# A minibinder at the surface of a DUF6817 protein

The target was a DUF6817 domain-containing protein from Rhodoferax sp.

Target sequence: MLDTLARSAIDPAHTAFLQQRGTRQTAHSGHTLWAHLTGVHQILVRWGAARPLQLAGLFHSVYGTQVFATASVAKTERASVIRLIGEPAETLVWLFAHLQRPTLFETSLRSGHFVWPHIAGLPPLQSTDHPSLLQSELLALECANLVEQRTLYKFPHLSRHAQVIGMLDADGFSV

Starting binder sequence: EEEVEELFKEVKKIIKEKPNISAPSILIFALDRFDRDKFEDGKLSEETLEKYKKVLKFILKELNS

All structures and binding outcomes were computed predictions, not measurements.

## The second helix and its neighbours

In the first trial, adding F29T to the binder was predicted to make binding much weaker. F29, on the binder's second helix, had rested against target S132 and L133, and with threonine there the complex could not be placed reliably. A short, branched side chain probably could not cover the surface that the ring had covered. The starting design remained the reference, the design on which each trial was built and against which it was judged.

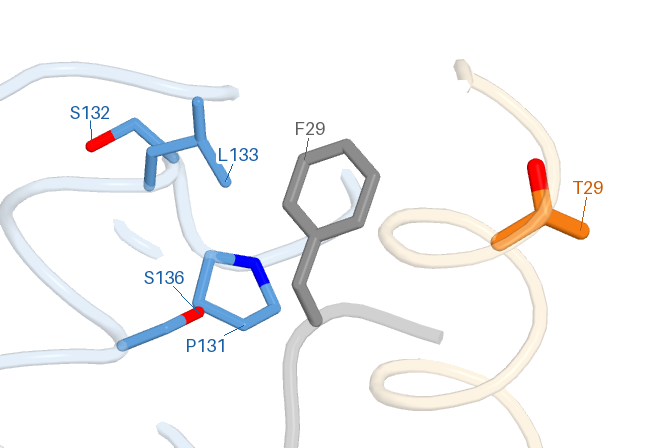
F29T overlaid on the reference pose near target S132 and L133, with the old side chain gray, the new one orange and target residues blue. These views use one predicted model apiece and draw its polar contacts as dashes; some don't hold up in repeat predictions, and the text doesn't count them.

Under D32N/F39I/L60K, modelled binding was better, and all three replacements entered the reference. Binder D32 had hydrogen-bonded to target H130, whereas the neutral N32 bonded to H161 and stayed against P131. In the following loop, I39 kept the phenylalanine's contacts with target R160 and H161 and added a backbone hydrogen bond to R160. On the third helix, K60 gave up the leucine's contacts with target L168 and F173. The new hydrogen bonds may have outweighed the losses, but no replacement could be credited alone.

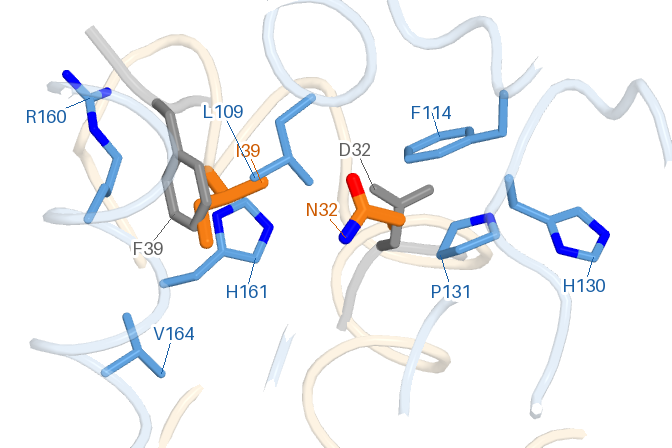
D32N and F39I with target H130, P131, R160 and H161.

When the binder carried I28K/N32D/K60L, its predicted affinity fell sharply. No dependable pose emerged. Two replacements merely restored starting residues, so suspicion fell on I28K, although it was not isolated. Binder I28 had nestled among target S136, L139, A140, H161 and I165, a largely nonpolar site where burying a charge would be costly.

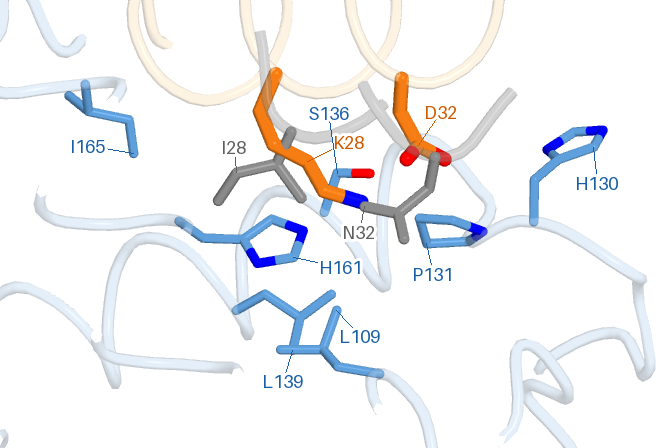
I28K and N32D overlaid on the reference pose near target P131, L139, H161 and I165.

The binder was next altered by F29Y, which tightened its predicted grip and was carried forward. Tyrosine lay against target H130 and L133, just as phenylalanine did in the reference, while binder R36 gained a hydrogen bond to the backbone of target S111. No bond to the new hydroxyl appeared, so the local contacts did not explain the gain. Together with F29T, the result suggested that this position favored an aromatic ring.

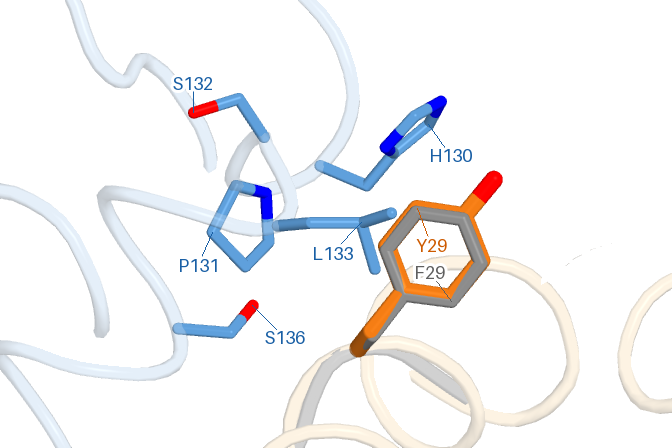
F29Y with target H130, S132 and L133.

For I21E/L27I/Y29E, the computed effect on binding was strongly unfavorable. The model found no trustworthy arrangement of the two chains. Binder I21, in the loop before the second helix, had touched target E137, and L27 had touched L168. A glutamate at 21 could have been repelled by E137, and one at 29 removed the ring from target H130 and L133. Either was a plausible cause.

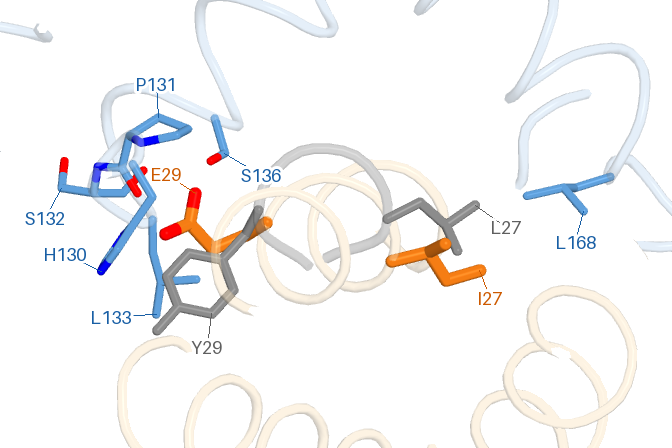
Y29E and L27I overlaid on the reference pose near target H130, L133 and L168.

Adding S25N/N32Y/K60L was also expected to make binding much weaker. Again the complex had no credible pose. Binder S25 had been hydrogen-bonded to target E137 and N32 to H161, while K60 had only grazed F173. Larger side chains at 25 and 32 may have crowded the helix face, though their separate effects were unknown.

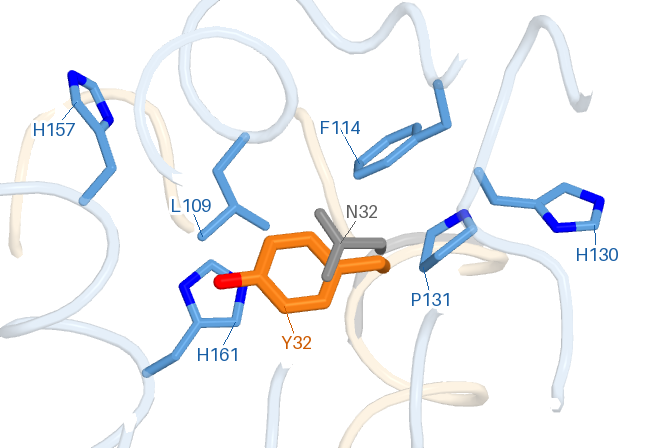
N32Y overlaid on the reference pose near target H130, P131 and H161.

## The patches around target L168 and E137

Under N20E/Y52M/L56A, predicted binding was essentially unaffected, and the reference was kept. Binder position 20 only brushed the target with either residue. On the third helix, Y52 and L56 had both touched target L168; M52 instead met V164 and M167, and A56 met M167. Binder A23 and P24 picked up contact with L168, while R36 lost its bonds to the target backbone at L109, R110 and S111. Gains and losses may have cancelled.

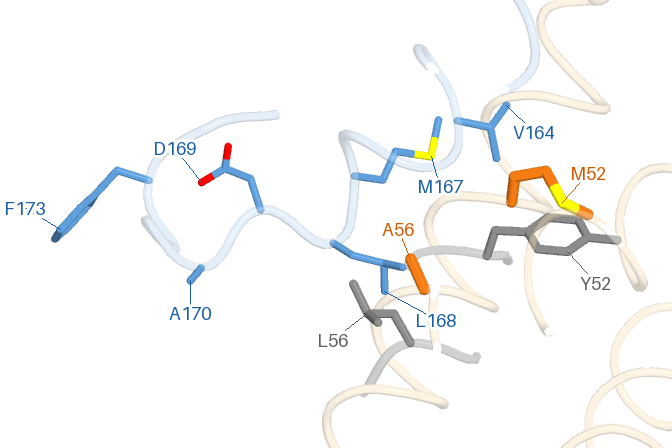
L56A and Y52M with target V164, M167 and L168.

With S25E/L27I/Y52M in the binder, the computed affinity fell. The serine's hydrogen bond to target E137 gave way to a close approach between two negative charges, a likely penalty even though binder K18 formed a salt bridge to E137. Binder I27 kept contact with target L168 and added I165, and M52 moved from L168 to V164. Repulsion was the simplest explanation, but it was not tested alone.

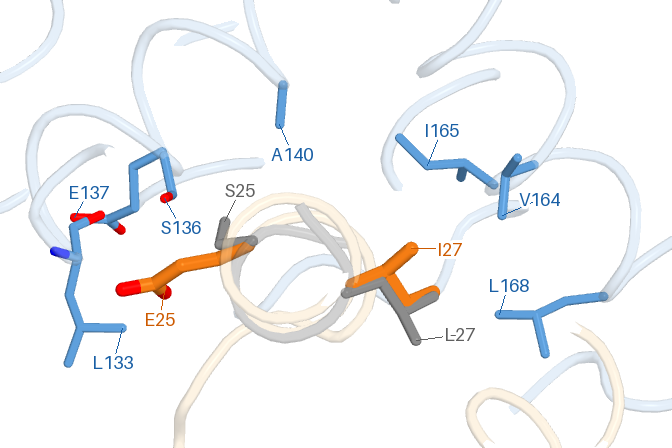
S25E and L27I with target E137, I165 and L168.

The single replacement P24S greatly loosened the binder's predicted grip. Near the start of the second helix, the proline had fitted against target W47, A49 and I165. Serine made only glancing contacts, the binder shifted, and its S22 lost a hydrogen bond to the backbone of target A50. Proline probably supplied both a nonpolar plug and a rigid start to the helix, neither of which serine could offer.

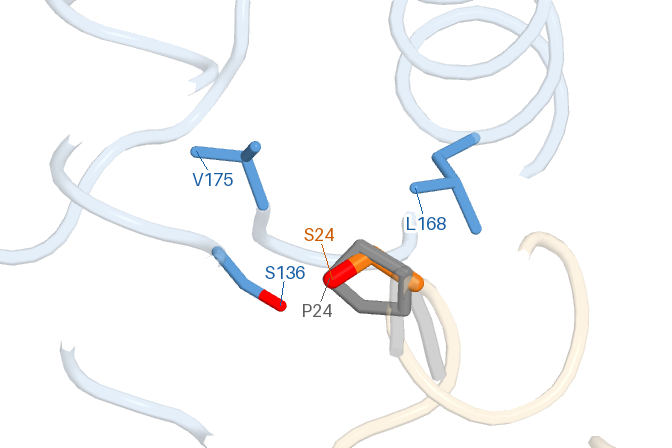
P24S with target S136, L168 and V175, the old binder superimposed on the new pose.

The modelled effect of L27K/I39V/L49I was strongly unfavorable. Binder K27 exchanged the leucine's contact with target L168 for a salt bridge to D169. V39 touched target R160 where isoleucine had touched H161, and I49 settled against M167. Binder R36 also lost its bonds to the backbone of target R110 and S111. One reading was that an ion pair, easily weakened by water, could not repay these losses.

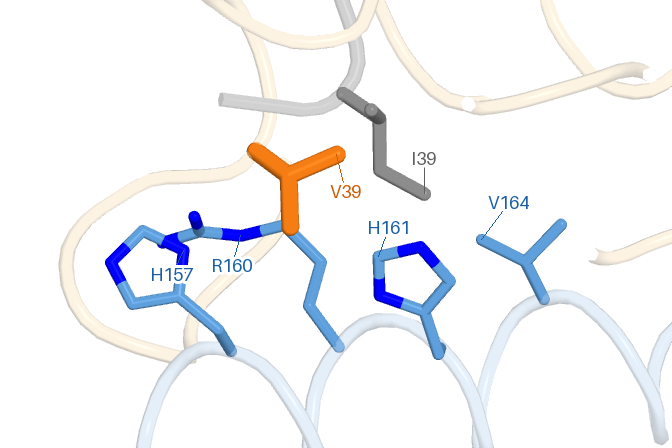
I39V with target R160, H161 and V164.

Adding K18N/S25A/L56A was predicted to make binding tighter, and this variant became the reference. Binder N18 touched target L133 as lysine had, and A56 touched M167 as well as L168. A25 stayed against target S136 and E137 without the serine's hydrogen bond, but binder S22 now bonded to E137 through both backbone and side chain. Smaller residues may have let the binder settle closer. L56A had already appeared in a neutral combination, and its share of this gain was uncertain.

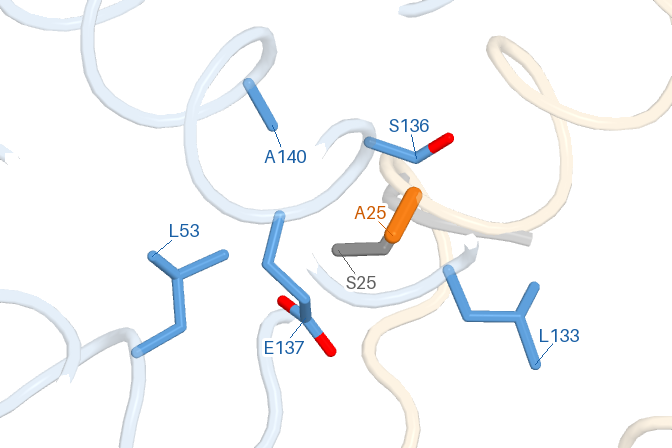
S25A with target L133, S136, E137 and A140.

## The binder's loops and the adjoining helix face

Under S22N, modelled binding was worse. Asparagine preserved hydrogen bonds to the backbone of target A50 and to E137, but the bond from this residue's own backbone to E137 disappeared. Neighbouring binder A23 also lost its backbone-to-backbone bond with target G48. The longer side chain seemed to displace the loop, showing how a conservative replacement can disturb main-chain pairing.

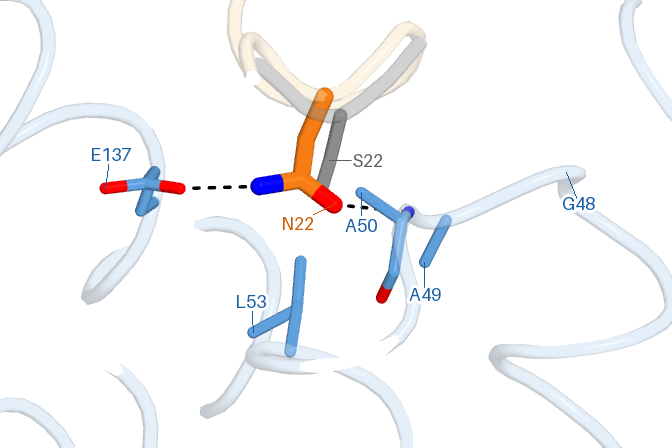
S22N with target G48, A50, L53 and E137.

When the binder carried I21N/R36L/L44Y, its predicted affinity dropped. N21 left the isoleucine's place against target L133 and E137, and L36 made no consistent contact where arginine had bonded to the backbone of target L109 and R110. Y44 kept the leucine's contact with target R160 and added V164. That extra surface apparently did not compensate for what was lost at the other two positions.

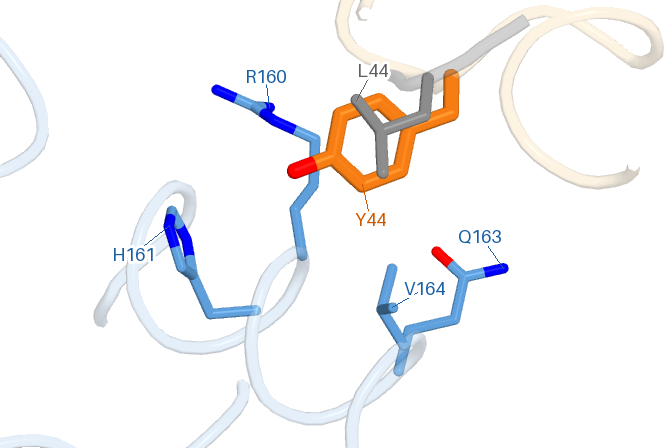
L44Y with target R160, H161 and V164.

The binder was then altered by R33E, which left its predicted grip about as it was; the replacement was not kept. Glutamate lay against target H130 just as arginine had, and small contact gains elsewhere brought no clear benefit. Tolerance of a charge reversal suggested that charge mattered little at this position.

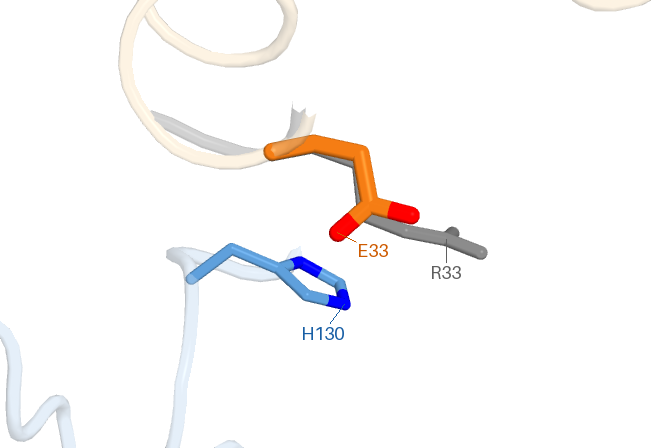
R33E with target H130.

For A25V/I28K/A56G, the computed effect was strongly unfavorable. Binder V25 retained the alanine's contacts, but K28 kept only target L139 and H161, losing S136, A140 and I165. G56 lost target M167 and scarcely reached L168, and glycine also tends to destabilize helices. This second poor result with I28K supported a need for a nonpolar residue there, again without isolating it.

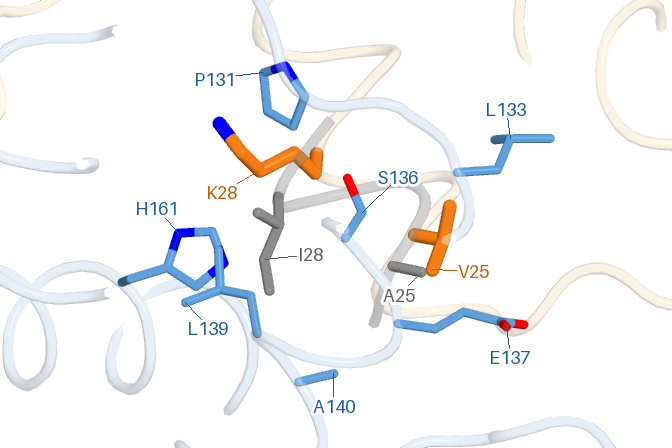
I28K and A25V with target S136, L139, A140 and H161.

Adding P24K/Y29I/I39Q was predicted to make binding much weaker. No reliable complex was obtained. The variant removed the proline from its nonpolar site beside target W47, the ring from H130 and L133, and the isoleucine from R160. The earlier single replacements P24S and F29T made the first two changes the likelier causes.

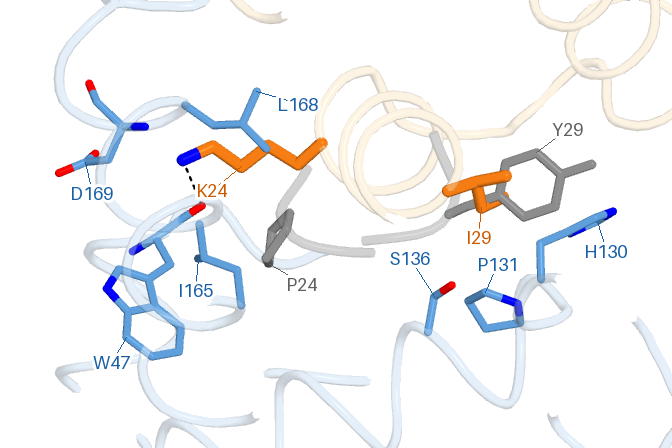
P24K and Y29I overlaid on the reference pose near target W47, H130, I165 and L168.

## The interface as a whole

The best design carried K18N/S25A/F29Y/D32N/F39I/L56A/L60K. It was predicted to bind far better than the start, and its interface was modelled with confidence. In this complex, binder K60 formed a salt bridge with target D171 and a hydrogen bond to the backbone of L168.

Final binder sequence: EEEVEELFKEVKKIIKENPNISAPAILIYALNRFDRDKIEDGKLSEETLEKYKKVAKFIKKELNS

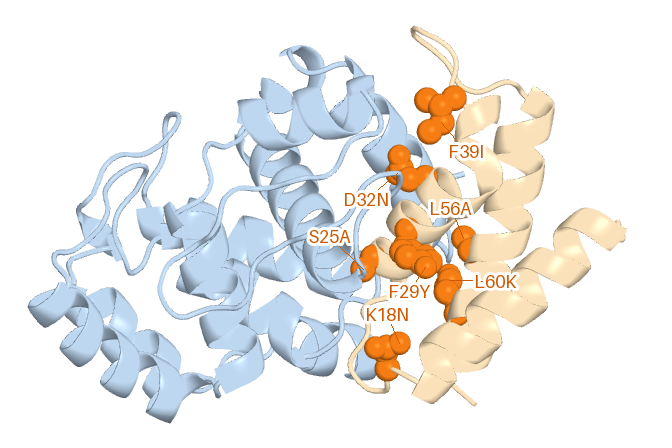
The whole final complex, with the target pale blue, the binder pale orange and side chains that differ from the start as orange spheres.

The predictions favored an interface carried by the binder's second helix and the loop leading into it. Single replacements gave the clearest guidance: a small serine at 22 to pair with target A50 and E137, proline at 24 against W47, A49 and I165, and an aromatic ring at 29, preferably tyrosine, over H130 and L133.

Combined replacements pointed less firmly to nonpolar binder residues at 21, 27 and 28, a small one at 25, asparagine at 32 for target H161, and arginine at 36 for the target backbone at L109 and R110. Binder positions 20, 33, 52 and 56 appeared more tolerant, although glycine at 56 belonged to a poor variant. The predictions argued against lysine in the nonpolar sites at 24, 27 and 28, acidic residues facing target E137, and added bulk at 22, 25 or 32.